The target is the bacterial putative septation protein SpoVG.

Target sequence: MEITDIQFRHLNEEGRLRALVSVTFDRTFAVHDIKVIDGPERLFLAMPSRRMPDGRYRDIVHPVGSEMREKLEQAVLKEYRQTVESRNG

Starting minibinder sequence: SYSEDEIISAIKTVLAQISKDKEPEYPFNPSEYDGMSAAEIVRKGKKDGIIDDLEDFAEIVLEELRRRQ

This is the structural model for those sequences.
């Protein structure tokens, strides 16, 4: 499964939510509202989630396995950094 | 029927619960919200990506306030 497009919305450098992200896989499947979050020690990705009937939040989309999780995170954060440097430049 | 302090306390509790559900590996620090009004806390929770949908958040806060009675 290949990441074929990454688009950022709502770039914000003042809060922990730094961007909303849309990622397209294999040119055929898109996931919206992935978040770039400024965590305590590093930037990380938060997946789209919904509140379930039991009152808890659960991801509605997520990478399966650490390999895909790392691939997605590395690709999105690399593109995020380049995008921010280009705008501030 | 609820004091500002009760509302703020409920809001902070709900933010912590949502943050733990969404990102259990990243500790939530409620002291980042100290000294803020309820409106300021909600704005920060939105800017920090904890609050997605304000209607859902408001319902959860009301549930917490009712639980405390």
């Amino acid at each position: 499964m290949e990441i074929t497009d990454i688009q950022f919305r709502h770039l914000n450098e003042e809060g922990r939510l730094r961007a909303l992200v849309s990622v397209t896989f294999d040119r055929t499947f898109a996931v919206h509202d992935i978040k770039v979050i400024d965590g305590p020690e590093r930037l990380f990705l938060a997946m789209p989630s919904r509140r379930m009937p039991d009152g808890r939040y659960r991801d509605i989309v997520h990478p399966v396995g650490s390999e895909m999780r790392e691939k997605l995170e590395q690709a999105v954060l690399k593109e995020y950094r380049q995008t921010v440097e280009s705008r501030n430049g | 029927s609820y004091s500002e302090d009760e509302i703020i306390s409920a809001i902070k509790t709900v933010l912590a619960q949502i943050s733990k559900d969404k990102e259990p590996e990243y500790p939530f620090n409620p002291s980042e919200y100290d000294g803020m009004s309820a409106a300021e806390i909600v704005r920060k929770g939105k800017k920090d990506g904890i609050i997605d949908d304000l209607e859902d958040f408001a319902e959860i806060v009301l549930e917490e306030l009712r639980r405390r009675q």

Every structure and outcome here is a computer prediction, with nothing measured in the lab.

## Variant 1: K47->L

The binder's K47, in helix 2, makes a backbone-to-backbone hydrogen bond with target L17. With K47->L, predicted affinity is far lower, and the starting design remains the incumbent.

The variant cannot be placed on the target with confidence. Leucine has the same backbone groups as lysine, so the old hydrogen bond does not by itself explain the drop.

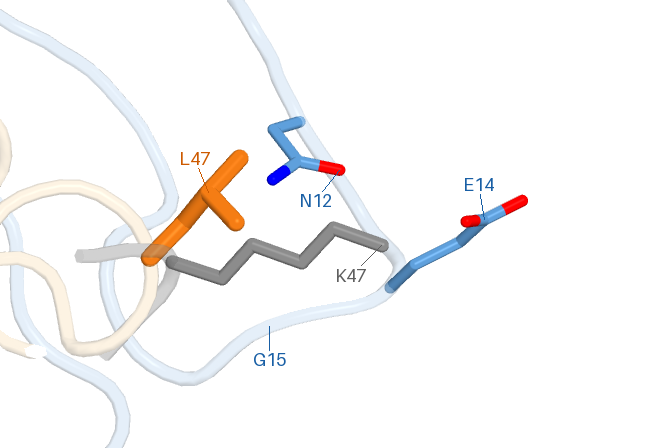
K47->L overlaid on the incumbent's pose near target N12, E14 and G15, with the old side chain gray, the new one orange and target residues blue. Each close-up shows one of several predicted models, with close polar atoms joined by dashes; the text follows the consensus of the predictions, so the two can differ.

## Variant 2: D21->Y

In helix 1, binder D21 lies against target R56 and Y57, forming a salt bridge with the arginine and a hydrogen bond to the tyrosine's backbone. D21->Y comes out far behind in the prediction and is dropped.

No reliable binding geometry emerges. A likely reason is that one compact carboxylate serves both polar partners, which a large, neutral ring cannot readily do.

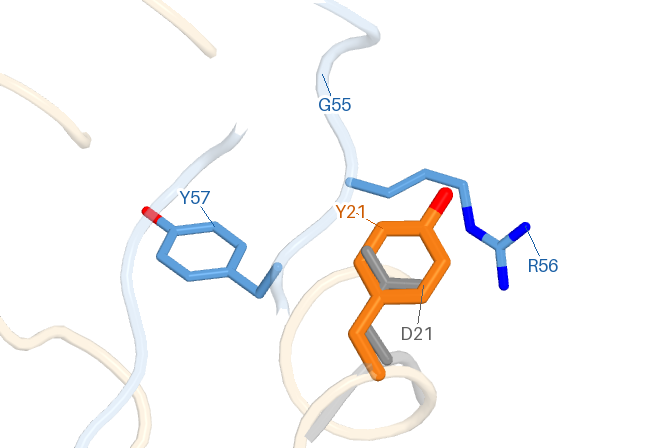
D21->Y superimposed on the incumbent's pose, with target G55, R56 and Y57.

## Variant 3: K47->F and D48->V

This variant puts two hydrophobic residues into helix 2, K47->F and D48->V. Binder K47 bonds to the backbone of target L17, while D48 rests against target R16 and hydrogen bonds to its backbone. Predicted affinity is much lower, so neither change is kept.

The modelled complex is too uncertain to read. Valine has no side-chain oxygen to accept a hydrogen bond, which may matter, but its effect cannot be separated from that of the phenylalanine.

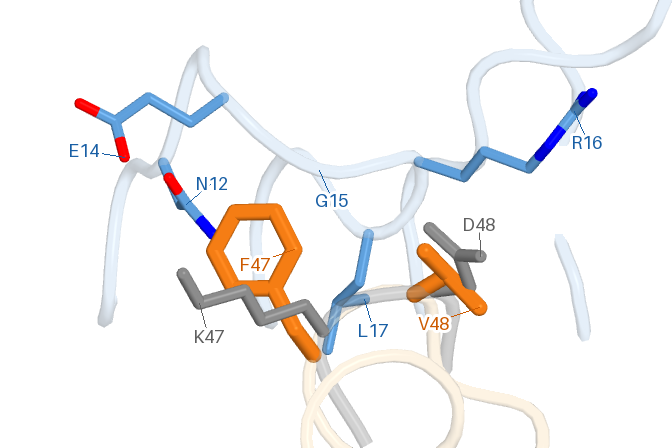
K47->F and D48->V laid over the incumbent's pose beside target E14, G15, R16 and L17.

## Variant 4: K22->D

Binder K22, in helix 1, leans on target Y57 and sits close to another positive charge, target K35. K22->D reverses the binder's charge here. In the prediction, the variant falls far behind the incumbent.

It finds no dependable position on the target. Relieving a repulsion sounds helpful, but aspartate also lacks lysine's long hydrocarbon stem, and the packing against Y57 may be worth more.

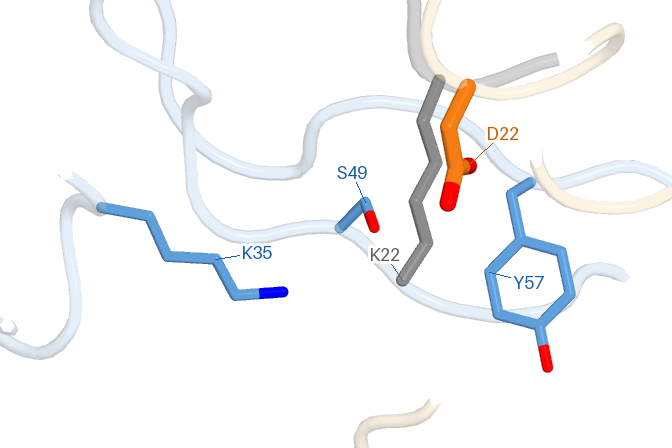
K22->D with target K35, S49 and Y57.

## Variant 5: D56->E

In helix 3, binder D56 only grazes target Y57. D56->E keeps the charge and lengthens the side chain by one methylene. Predicted affinity is far higher, and this variant becomes the incumbent.

E56 hydrogen bonds to target Y57 and lies against target R51. Elsewhere, binder Y26 picks up a contact with target G39. The extra length probably brings the carboxylate within reach of a partner that aspartate could only approach. Even a conservative change can matter a great deal when a group sits just out of range.

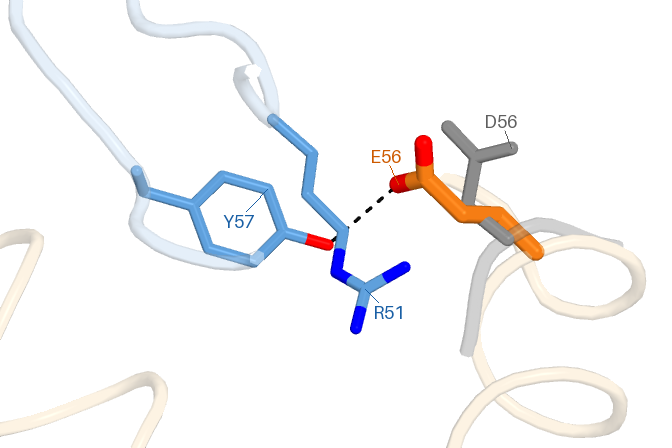
D56->E beside target R51 and Y57.

## Variant 6: I18->W and E63->Y

With E56 carried forward, I18->W and E63->Y introduce two aromatic rings. Binder I18, in helix 1, touches target Y57, and E63, in helix 3, forms a salt bridge with target R51. The pair comes out far behind in the prediction and is discarded.

No trustworthy complex is obtained. Tryptophan may crowd Y57, and tyrosine gives up the charge that paired with R51. Either or both could be responsible.

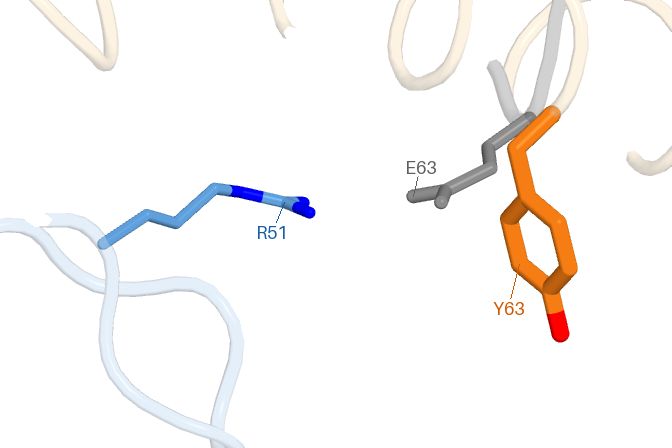
E63->Y overlaid on the incumbent's pose next to target R51.

## Variant 7: D21->N and D48->P

D21->N and D48->P replace two binder aspartates that hydrogen bond to the target's backbone, at Y57 and R16 respectively. D21 also pairs with the charge of target R56. The result is a far lower predicted affinity, and the incumbent stands.

The binder's placement is uncertain. Asparagine keeps roughly the shape of aspartate without its charge, while proline removes a carboxylate and can distort a helix. Both are plausible costs, and this variant cannot distinguish them.

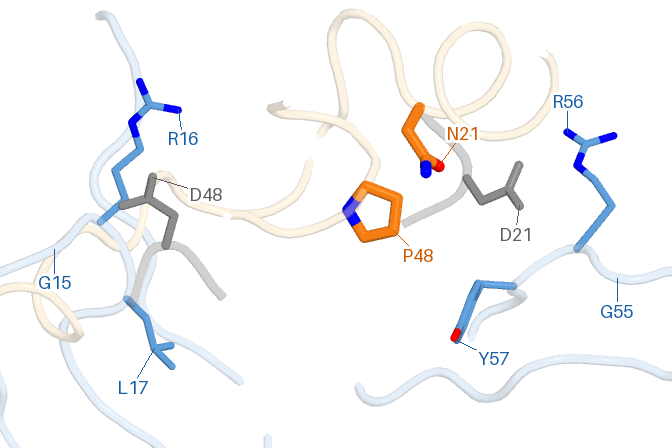
D21->N and D48->P on the incumbent's pose, with target G15 to L17 and G55 to Y57.

## Variant 8: K47->L

K47->L is now tried in the design that carries E56. Here, binder K47 forms a salt bridge with target E14, as well as backbone hydrogen bonds with target R16 and L17. Predicted affinity is again much lower, so lysine stays.

The prediction settles on no convincing arrangement. Leucine cannot pair with E14, but it also fared badly in the starting design, where that bridge was not seen. A broader preference for lysine beside this target loop would fit both results.

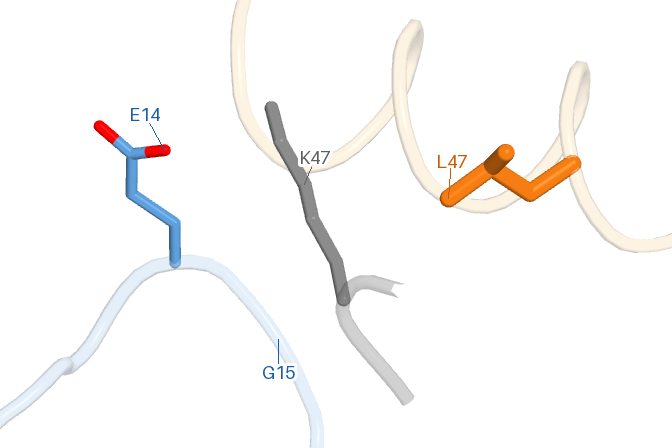
K47->L superimposed on the incumbent's pose near target E14 and G15.

## Variant 9: D48->W

D48->W, made alone, replaces the helix 2 aspartate that sits against target R16 and bonds to its backbone. The prediction puts this variant far behind the incumbent.

There is no reliable pose from which to read new contacts. Still, this change isolates position 48, and it suggests that a small hydrogen bond acceptor suits the target loop much better than a bulky ring does.

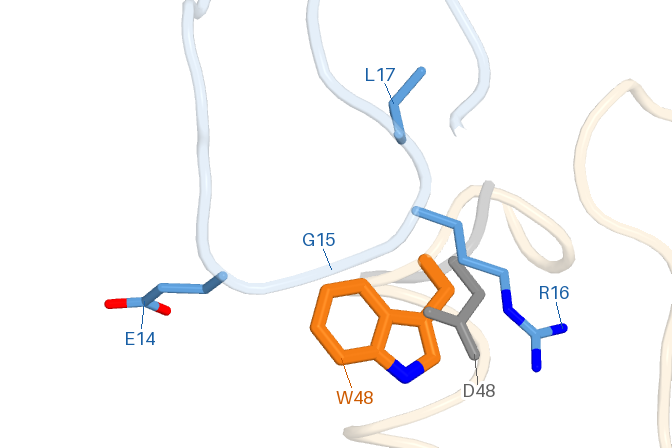
D48->W laid over the incumbent's pose beside target E14, G15, R16 and L17.

## Variant 10: K47->E and D48->E

K47->E reverses the binder charge that pairs with target E14, at a residue whose backbone bonds to target R16 and L17. D48->E lengthens the acid that bonds to the backbone of R16. Together they give a far lower predicted affinity, and both are set aside.

E47 only brushes L17, without the salt bridge or backbone bonds. E48 still lies against R16 but loses its hydrogen bond, and a new contact between binder Y26 and target I37 does not compensate. Repulsion from E14, an overlong acid at 48, or both may loosen the hold on this loop.

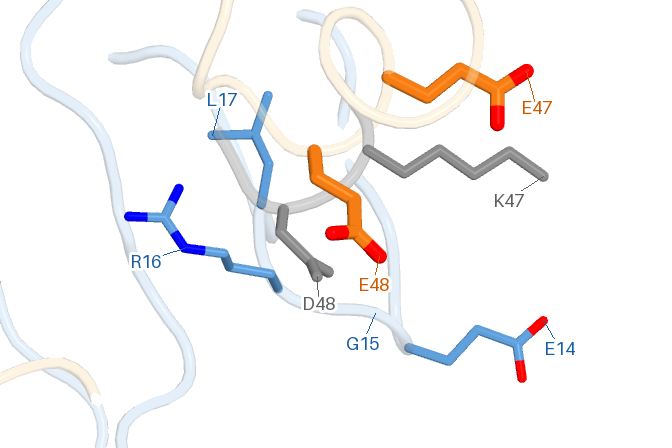
K47->E and D48->E with target E14, G15, R16 and L17.

## Variant 11: K46->Y

Binder K46, in helix 2, has no consistent contact with the target. K46->Y comes out far behind in the prediction and is not kept.

The tyrosine finds no lasting partner either, while binder Y26 loses its contact with target G39. An indirect effect on the binder's shape is possible, but the contacts do not explain so large a drop.

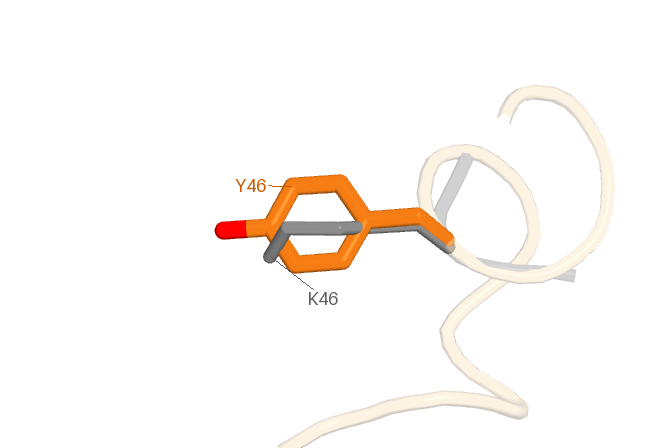
K46->Y, with no target residue near enough to be drawn.

## Variant 12: Y26->H and D52->Q

Y26->H and D52->Q alter two loop residues of the binder. In the incumbent, Y26 hydrogen bonds to target R16 and nestles against R16, G39, P40 and F44, while D52 forms a salt bridge with target K35. Predicted affinity is far lower, leaving the incumbent in place.

The variant has no well-defined bound position. Histidine offers less packing surface and glutamine has no charge, so either change could weaken the modelled interface.

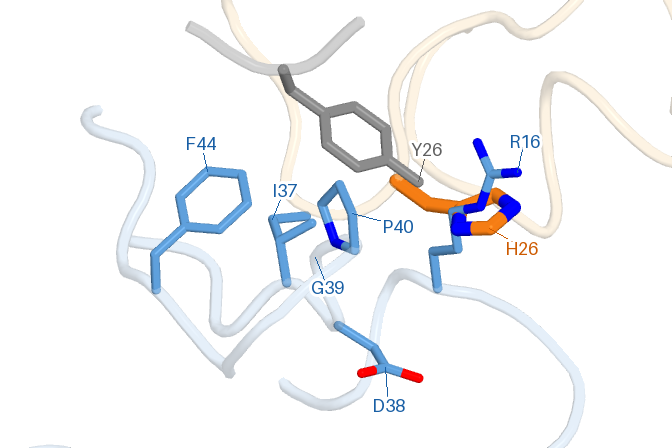
Y26->H overlaid on the incumbent's pose among target R16, I37, G39, P40 and F44.

## Variant 13: E23->F and E55->D

E23->F replaces a binder loop glutamate that lies against target F44. E55->D shortens a helix 3 residue with no persistent target contact. This variant comes out ahead in the prediction and becomes the incumbent, carrying both changes forward.

F23 contacts target I37, F44 and A46, a nonpolar patch on the strands, while D55 still has no regular partner. An aromatic ring should cover that patch better than a carboxylate, which is costly to remove from water. That makes F23 the likelier contributor, although neither change is tested alone.

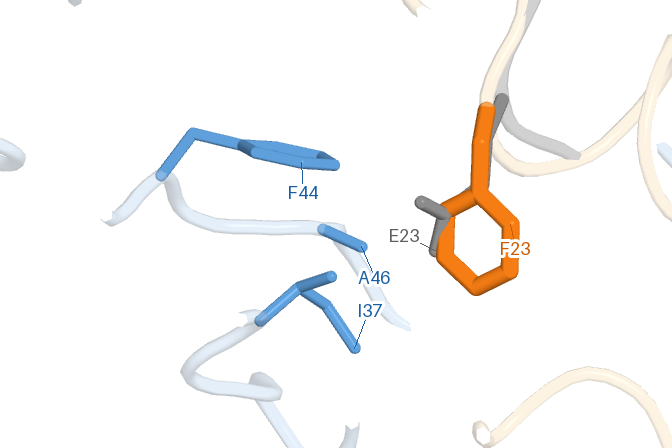
E23->F with target I37, F44 and A46.

## Variant 14: D21->E and P27->E

D21->E lengthens the binder acid that engages target R56 and the backbone of Y57. P27->E replaces a loop proline in marginal contact with target R16 and P40. Against the new incumbent, predicted affinity is much lower, and the pair is dropped.

E21 still touches R56 and Y57 but makes neither the salt bridge nor the hydrogen bond, and E27 has no stable contact. Elsewhere, binder Y26 leaves target F44, and binder G49 and E56 lose their hydrogen bonds to target K35 and Y57 respectively. Such scattered losses suggest that the binder shifts, whether through the longer acid or a loop no longer stiffened by proline.

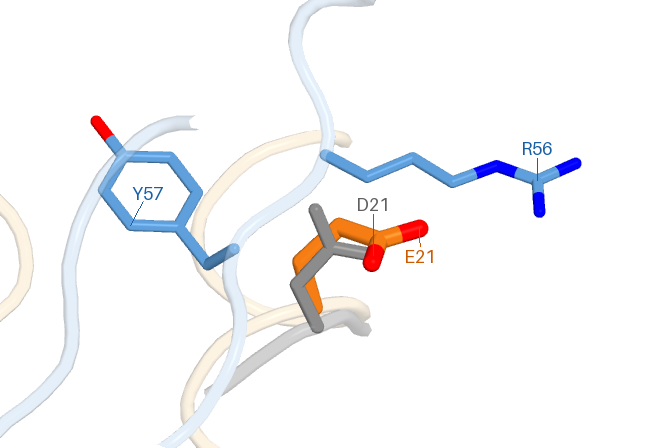
D21->E beside target R56 and Y57.

## Variant 15: Q17->R and I18->V

In helix 1, Q17->R changes a binder residue that just reaches target R56, and I18->V trims one that rests on target Y57. Predicted affinity is about the same, so the incumbent is retained.

R17 makes no sustained contact, and V18 still meets Y57. Valine seems large enough to preserve this packing, though the two changes could also be offsetting each other.

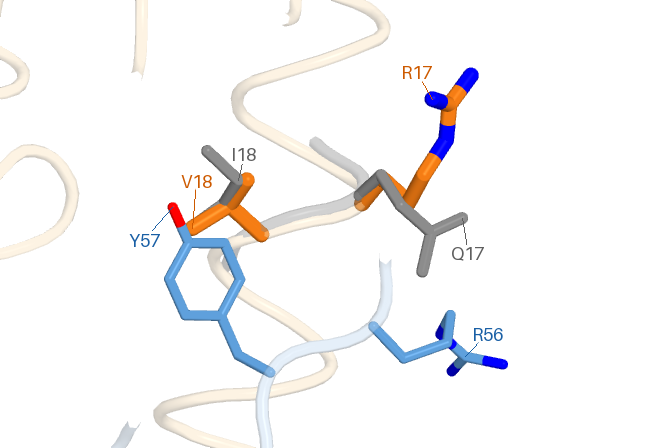
Q17->R and I18->V with target R56 and Y57.

## Variant 16: G49->D and E63->Q

G49->D adds a side chain to a binder loop glycine whose backbone hydrogen bonds to target K35. E63->Q neutralizes a salt bridge partner of target R51. The prediction leaves this variant far behind the incumbent.

Its binding geometry is unresolved. Glycine allows tight spacing and backbone angles that aspartate may not tolerate here, but the lost charge at 63 could also account for the result.

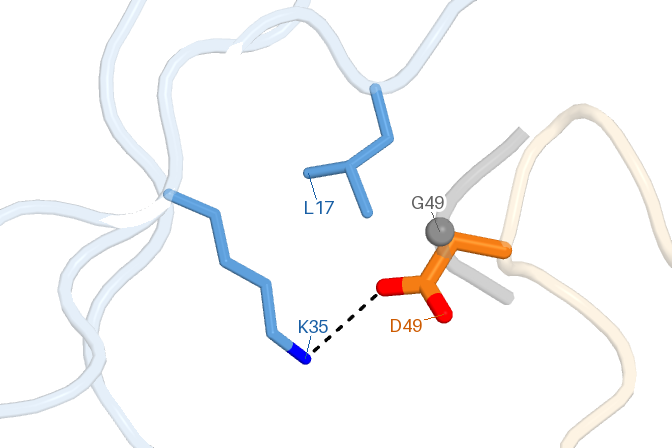
G49->D near target L17 and K35.

## Variant 17: Q17->F and I60->K

Q17->F places a ring where the binder skims target R56. I60->K puts a positive charge in helix 3, where isoleucine fits against target R51 and Y57. Predicted affinity is far lower, and neither change is adopted.

The complex cannot be modelled with confidence. Lysine would plausibly repel R51 and pack less well on Y57, although a cost from F17 cannot be excluded.

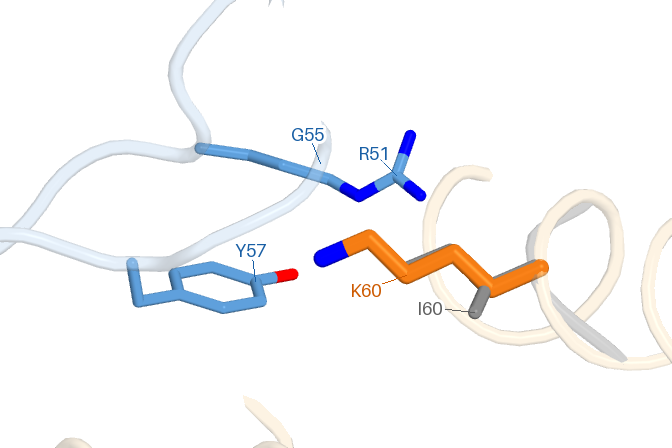
I60->K superimposed on the incumbent's pose, with target R51, G55 and Y57.

## Variant 18: E56->F

Binder E56 lies against target R51 and Y57 and hydrogen bonds to the latter. With E56->F, the design comes out far behind in the prediction, so glutamate stays.

F56 retains only the contact with R51. Taken with the earlier aspartate, this suggests that the position needs both reach and a polar tip: aspartate falls short, and phenylalanine cannot make the hydrogen bond.

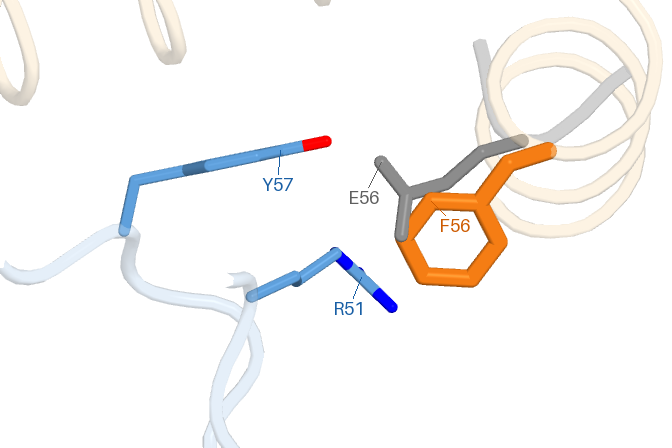
E56->F beside target R51 and Y57.

## What the predictions favor

The best design is variant 13, which carries E23->F, E55->D and D56->E. Its modelled interface is confident, and its predicted affinity is far higher than that of the starting design.

Final sequence: SYSEDEIISAIKTVLAQISKDKFPEYPFNPSEYDGMSAAEIVRKGKKDGIIDDLDEFAEIVLEELRRRQ

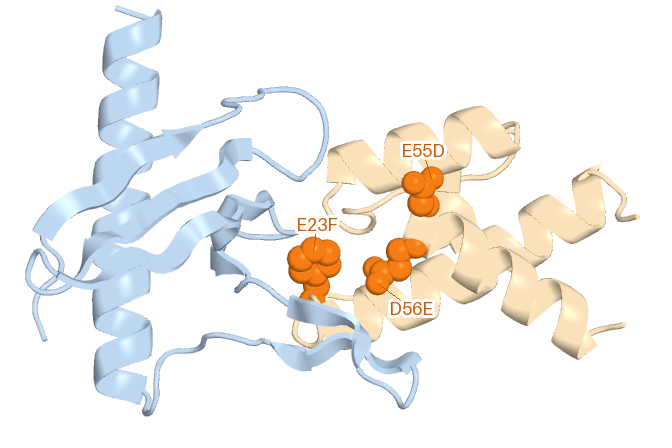
The final complex, with the target pale blue, the binder pale orange and the side chains that differ from the start as orange spheres.

Around target R51, R56 and Y57, the predictions favor binder acids of particular lengths: aspartate at 21 and glutamate at 56. Binder E63 adds a salt bridge to R51, while I60, K22 and an aliphatic residue at 18 pack against Y57. For the nonpolar patch of target I37, F44 and A46, the favored design offers phenylalanine at 23, with binder Y26 covering the neighboring G39 and P40 as well as F44.

Along the target loop from E14 to L17, the predictions favor keeping binder K47 and D48, with E32 pairing with target R16. Target K35 is held by binder D52 and the backbone of G49, though those two were changed only alongside other residues.

The predictions disfavor hydrophobic replacements at binder positions 21, 47, 48 and 56, aspartate at 22, tyrosine at 46 and, less certainly, a positive charge at 60. Overall, they favor adding hydrophobic surface where the target is itself nonpolar, and matching both charge and side-chain length where it is polar.